Interviewer: A tyrosine on the target's first helix, one turn along from a tryptophan, stands out at this site. What protein is it part of?

Designer: A deoxycytidylate deaminase from a Cytophagales bacterium, here paired with a helical minibinder of 77 residues. Every structure and every verdict on binding that we discuss is computed, not measured.

Interviewer: Here is the target sequence: MMSWEEYAMALAGVAALKSKDPYVKVGCCLLRHDNTIASLGYNGFPSGVEEDWSDRDERRKYVNHSEQNALRFVKPNECYLAAVTLLPCNDCLKSLASYGIKKVIYREVYDKDDSSLTLANKFGIELEQLDYPLKLS

And here is the starting binder: GPMSLAEAARRLGEILGDPRAERHARQIFDALQRAGFDLEEELEVVRNVLEILAEEFAPERLPDARALYEEYAREHR

Predicted starting complex, target first:
Amino acid sequence: MMSWEEYAMALAGVAALKSKDPYVKVGCCLLRHDNTIASLGYNGFPSGVEEDWSDRDERRKYVNHSEQNALRFVKPNECYLAAVTLLPCNDCLKSLASYGIKKVIYREVYDKDDSSLTLANKFGIELEQLDYPLKLS
Amino acid sequence: GPMSLAEAARRLGEILGDPRAERHARQIFDALQRAGFDLEEELEVVRNVLEILAEEFAPERLPDARALYEEYAREHR
């Protein structure tokens, strides 16, 4: 039987399938304290914005990260766990901390950088890599 | 008419013998729809959700959850 963290990571992987990003598809799942699903998100342009995926540097300017998209509909302190298919950037860790997230699990790392570990420690966020294989078609 | 997501969730709960599976399926489908998924078009997403829940609640019933997916997919292709 899979753990709640493995369950959340699997769902983050499902959410990532919607991303149109040709370079990296990222999904995020937020769990409430009773382990119910509060939100799912994936990286993509904000609603109503013209999508231009052809220029990688331009897309980085305008694309919301999966964590930010997942947080749109939750309240501060509603959730304790964020499962993200890619190690969150520093800005996303700040947002997750602001919402009271206590633990962040991630699967992949795009760039090897210790700044995320330092930020998580400062915020009191447990940060853990979970190499759970997704059952995706 | 075609099988609804609510009916798929209800039948999954019956197949797995656990009403928690139905509740989780409803919550997950709702969260996916709020995130912009069109679950009548993105059938692989529906399959993944049904299989994840089968593994969680009754792994031995995975073939039956797959049969439920195939019935859903046939009605939505």

How do they meet?

Designer: The binder's helix 2 lies against target W4, Y7, L11, T36, I37 and L40. The loop after it reaches target A15, K18 and Y42, and helix 3 meets target M1, Y7, A10 and L136. Each variant is compared with the template, meaning the best design so far.

Interviewer: Take G36R. The binder's G36, in that loop, only grazes target K18.

Designer: By the model, this variant is less likely to bind. It has no reliable docked pose. Glycine allows backbone angles that other residues resist, and the loop may need that freedom.

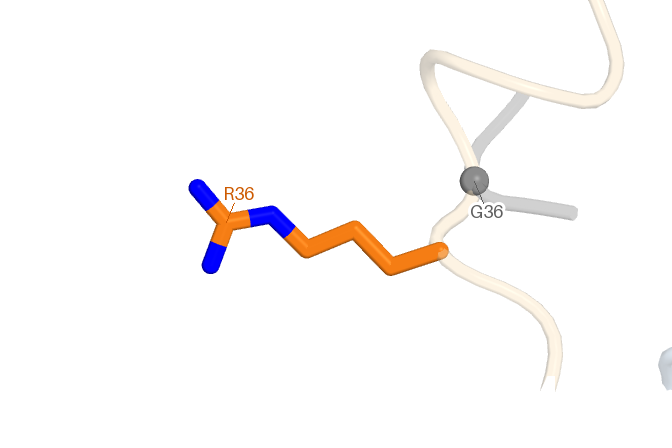
G36R, with no target residue near enough to draw; close-ups show the old side chain in gray, the new one in orange and target residues in blue. The close-ups each come from a single predicted structure, whose polar contacts are dashed; some don't hold up in repeat predictions, and the text doesn't count them.

Interviewer: What about G36E, an acid at the same spot beside the target's lysine?

Designer: Binding is again less likely in the prediction, and the placement is uncertain. Since both charges do worse, I suspect the loss of glycine matters more than electrostatics.

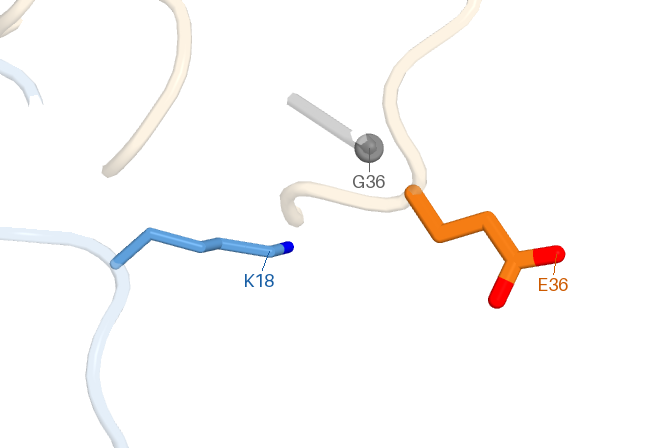
G36E laid onto the template's pose, with target K18.

Interviewer: In helix 3, the binder's I52 rests on target Y7 and A10. What does I52G do?

Designer: It lowers the predicted chance of binding, and no dependable complex emerges. Glycine probably leaves a hollow against the target's helix while loosening the binder's own.

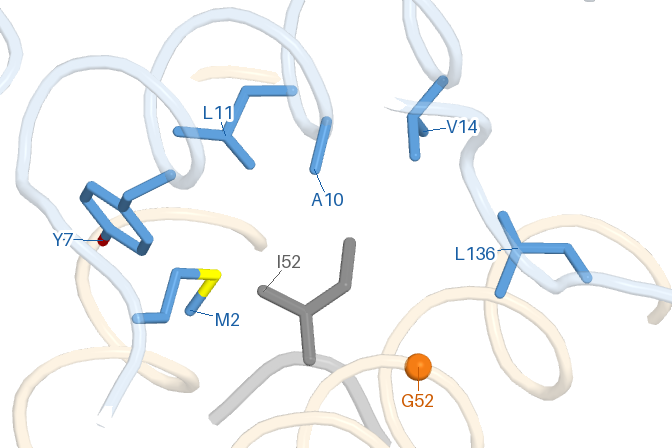
I52G with target M2, Y7, A10, L11, V14 and L136.

Interviewer: E44L changes a helix 3 glutamate that brushes target S137.

Designer: The model finds it less likely to bind and cannot place it with confidence. Leucine may have little to bury itself against at this edge, though such a faint contact explains little.

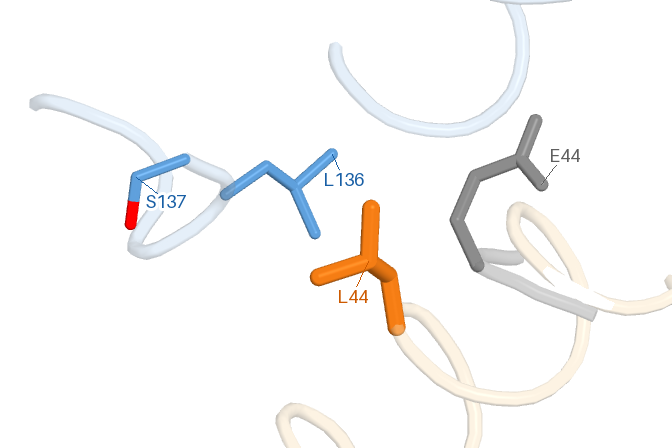
E44L with target L136 and S137.

Interviewer: Back to the isoleucine against target Y7 and A10. How does I52M fare?

Designer: It is less likely to bind, by the model, with no trustworthy pose. Methionine is hydrophobic too, but unbranched and flexible. Taken with the glycine result, that suggests isoleucine's particular shape fits here.

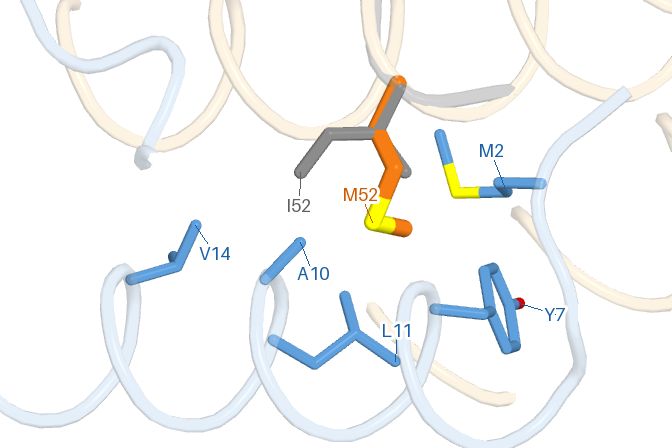
I52M laid onto the template's pose, with target M2, Y7, A10, L11 and V14.

Interviewer: A31Y puts a ring in helix 2, where the binder's alanine touches target L40.

Designer: Predicted binding becomes less likely, and the docking is unresolved. The helix passes close to the target's strand here, so tyrosine plausibly has no room.

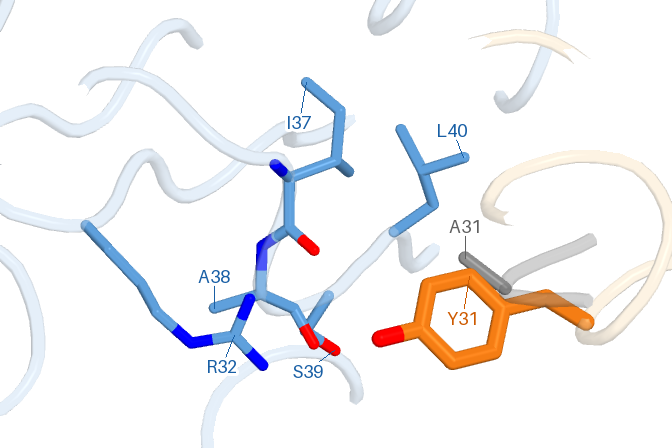
A31Y laid onto the template's pose, with target R32, I37, A38, S39 and L40.

Interviewer: The binder's H24 leans on target W4 and hydrogen bonds to target Y7. And H24F?

Designer: The model rates it less likely to bind and offers no firm arrangement. Phenylalanine keeps a flat ring but lacks the nitrogens for that hydrogen bond, which may be the cost.

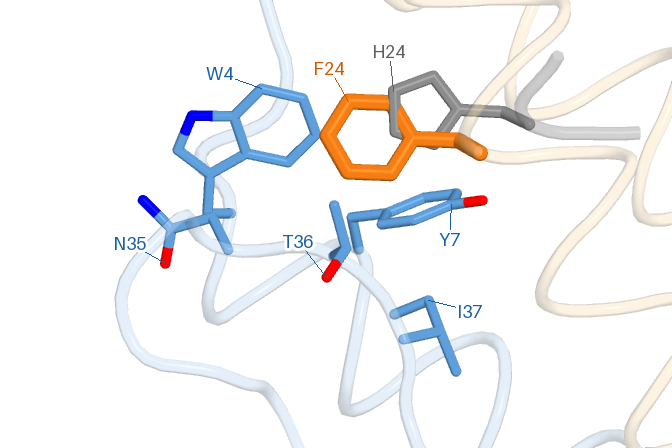
H24F with target W4, Y7, N35, T36 and I37.

Interviewer: R34F replaces a helix 2 arginine that just reaches target A38.

Designer: That one is less likely to bind in the model, and its position is in doubt. The target's strand may offer polar backbone groups that arginine can use and phenylalanine cannot.

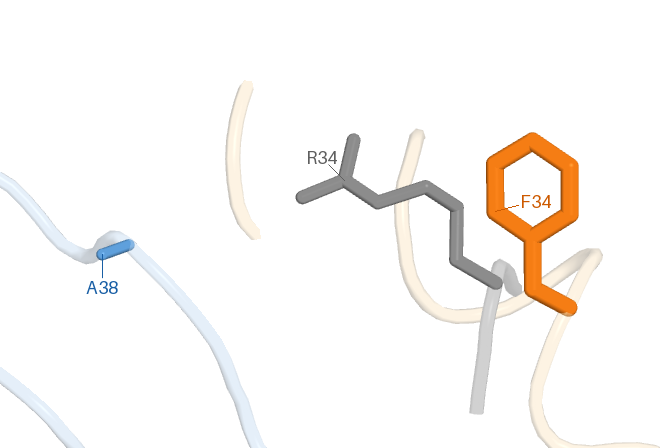
R34F laid onto the template's pose, with target A38.

Interviewer: The binder's L53, in helix 3, sits against target Y7. What happens with L53F?

Designer: The computed chance of binding falls, with no convincing pose. Aromatic rings can pair well, but this space may suit only the smaller leucine.

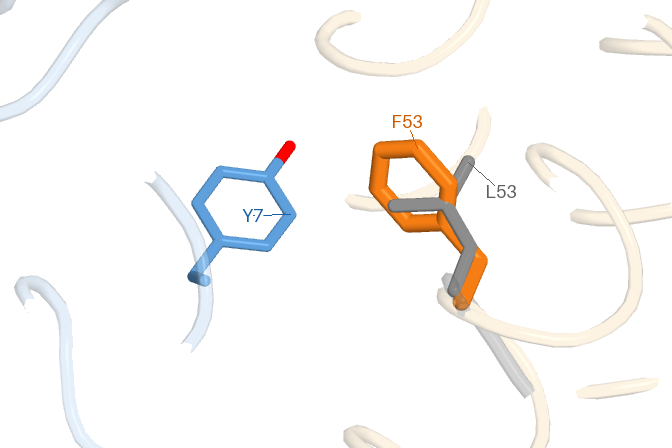
L53F laid onto the template's pose, with target Y7.

Interviewer: L5P is in helix 1, at a leucine with no lasting target contact.

Designer: It is far more likely to bind, by the model, and becomes the template. The proline makes no steady contact either, but elsewhere binder A31 now meets target S39, binder R34 meets target F73, and binder E56 meets target Y7. Proline is often comfortable at the start of a helix and may steady the fold. That is a guess, since nothing it touches on the target accounts for the gain.

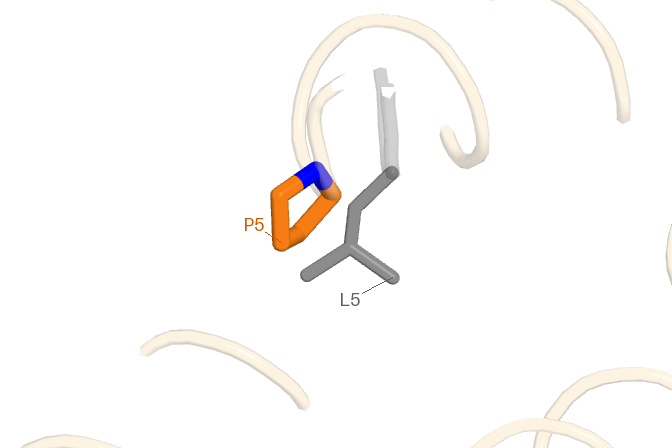
L5P, with no target residue near enough to draw.

Interviewer: With P5 in place, consider N48L. This helix 3 asparagine skims target V14, L17, L134, K135 and L136.

Designer: The model makes this variant much more likely to bind. The leucine settles against target V14, L134 and L136, and neighbouring binder R47 gains a hydrogen bond to the backbone of target L136. The patch is mostly greasy, so leucine presumably buries it better than a polar amide can, and may hold the target's tail against the binder. The template now carries L5P/N48L.

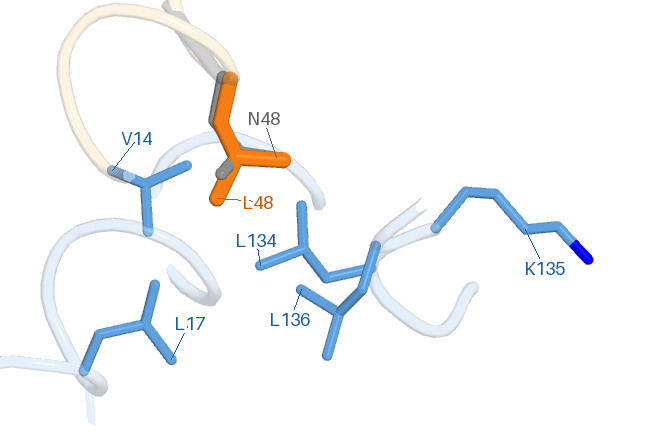
N48L with target V14, L17, L134, K135 and L136.

Interviewer: H76R is in helix 4, where the histidine has no regular contact with the target.

Designer: Binding is less likely, the model says, so the histidine stays. Arginine doesn't engage the target either, and binder H24 loses its packing against target I37. The contacts give no clear cause for this distant effect.

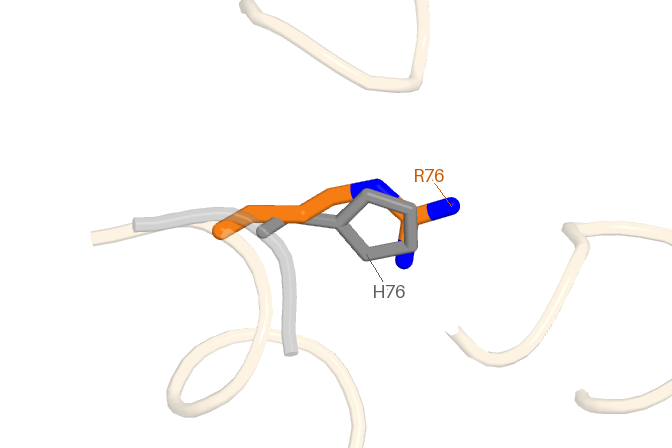
H76R, with no target residue near enough to draw.

Interviewer: In the template, F57 at the end of helix 3 lies on target W4. What comes of F57R?

Designer: A large drop in the predicted likelihood of binding, and no credible pose. Arginine can stack on tryptophan, but here a neutral ring seems to be needed, perhaps for the binder's own packing as well.

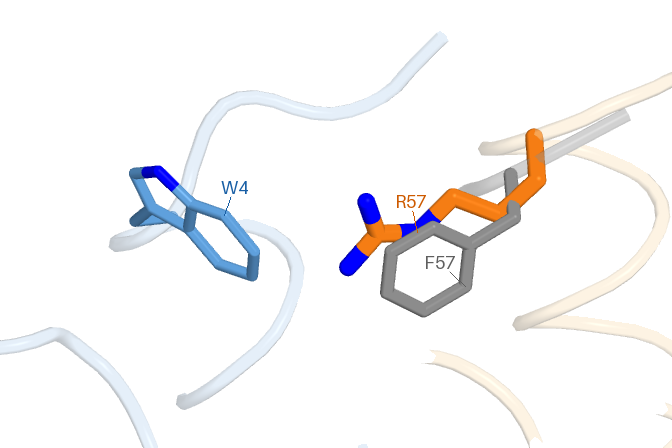
F57R laid onto the template's pose, with target W4.

Interviewer: By now the binder's R34 hydrogen bonds to the backbone of target A38 and rests on target F73. What about R34H?

Designer: The variant is less likely to bind, according to the model. Histidine still meets target F73, but the hydrogen bond is gone. As with phenylalanine, a short ring probably cannot stand in for arginine's long reach to the backbone.

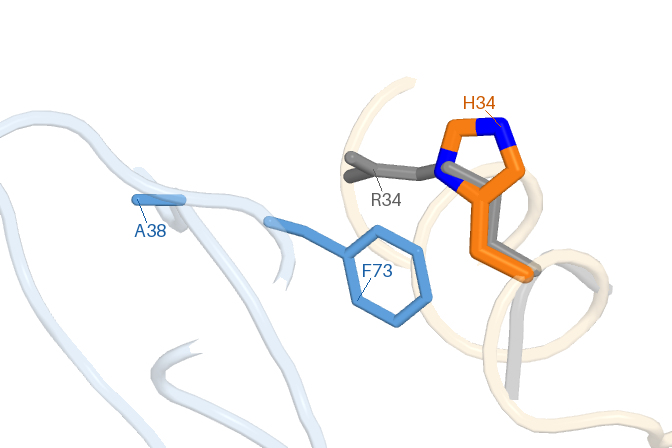
R34H with target A38 and F73.

Interviewer: E42D shortens a binder loop residue that packs against target K18 and forms a salt bridge with it.

Designer: The predicted chance of binding is about the same, and the template keeps its glutamate. Aspartate gives up the packing but preserves the salt bridge, which suggests that charge matters more than length here.

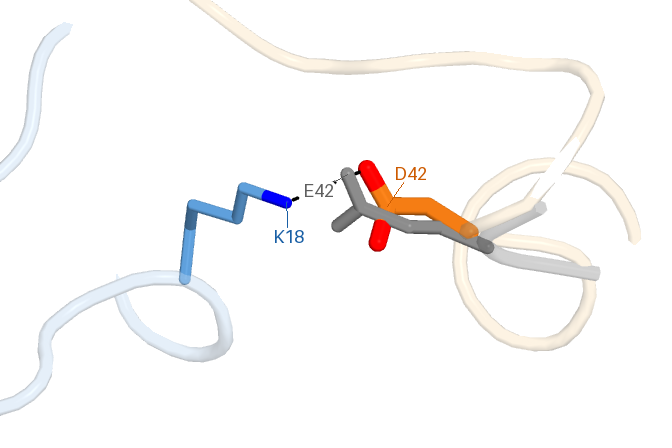
E42D with target K18.

Interviewer: I28R is in helix 2, where the isoleucine contacts target L11 and I37.

Designer: By the model, it is far less likely to bind. No secure placement remains. The swap would push a long, charged side chain into a hydrophobic patch, where shedding its water is probably too costly.

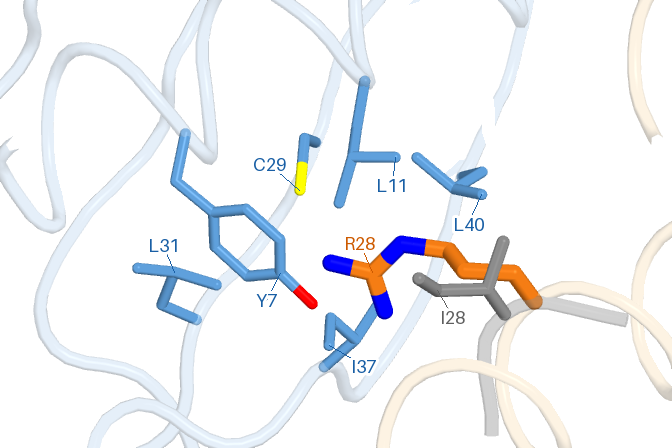
I28R laid onto the template's pose, with target Y7, L11, C29, L31, I37 and L40.

Interviewer: The template's E56, in helix 3, lies against target W4 and Y7. How does E56M do?

Designer: It is about as likely to bind as the template, by the model, and isn't adopted. Methionine keeps those contacts and adds target M2. Elsewhere, binder A35 picks up a backbone hydrogen bond to target Y42, while binder H24 loses target I37. The negative charge appears dispensable.

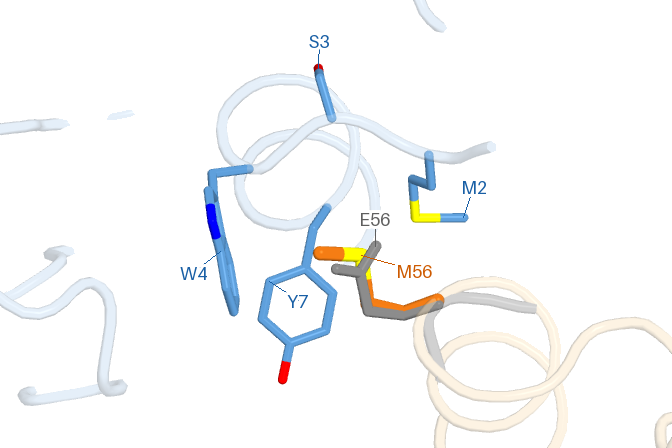
E56M with target M2, S3, W4 and Y7.

Interviewer: And E56Q, turning that same glutamate into an amide?

Designer: The modelled likelihood of binding is essentially unchanged, so glutamate stays. Glutamine lies against target M2, W4 and Y7 and hydrogen bonds to the M2 backbone. All three residues tried here can lay a long chain along the rings, which may be what counts. An added contact doesn't guarantee a gain.

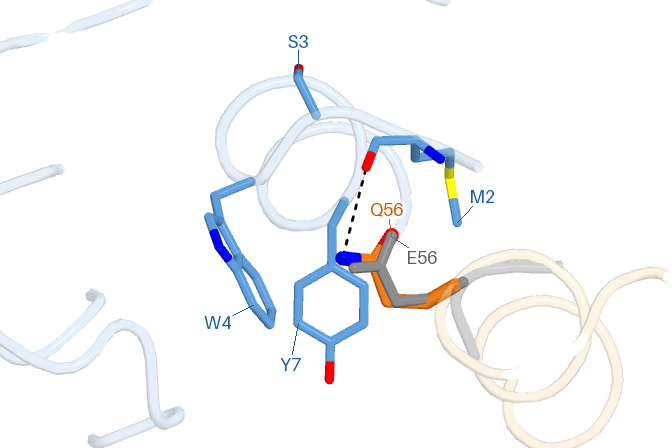
E56Q with target M2, S3, W4 and Y7.

Interviewer: Which design comes out best overall?

Designer: The one with L5P/N48L. The model finds it far more likely to bind than the starting design and is confident of its interface. Its sequence is: GPMSPAEAARRLGEILGDPRAERHARQIFDALQRAGFDLEEELEVVRLVLEILAEEFAPERLPDARALYEEYAREHR

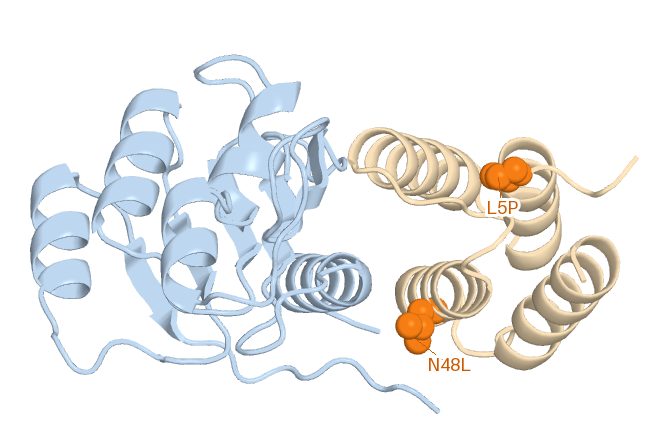
The whole final complex, with the target in pale blue, the binder in pale orange and the side chains that differ from the start as orange spheres.

Interviewer: So what does this target want from a binder?

Designer: The predictions favor well-fitted hydrophobic side chains along its first helix. On the binder, that means I28 against target L11 and I37, I52 against target Y7, A10 and L11, L53 against target Y7, and F57 on target W4. The clearest gain at the interface comes from leucine at 48, covering target V14, L134 and L136. Binder L32 on target L40 and binder F37 on target A15, K18 and Y42 also contribute contacts, though neither is varied.

Around that core, they favor polar groups with definite partners: binder H24 for target Y7, binder R34 for the backbone of target A38, and either acid at 42 for target K18. Binder position 56 accepts glutamate, glutamine or methionine. Away from the target, they favor proline at 5 and histidine over arginine at 76.

The swaps to avoid, on these predictions, are above all arginine at binder positions 28 and 57, then bulky rings at 31 and 53, phenylalanine at 24, rings at 34, glycine or methionine at 52, leucine at 44, and a charged residue in place of glycine at 36. Most of those milder warnings come from the starting design, whose pose seems easily upset, so they say less about the exact chemistry each position needs.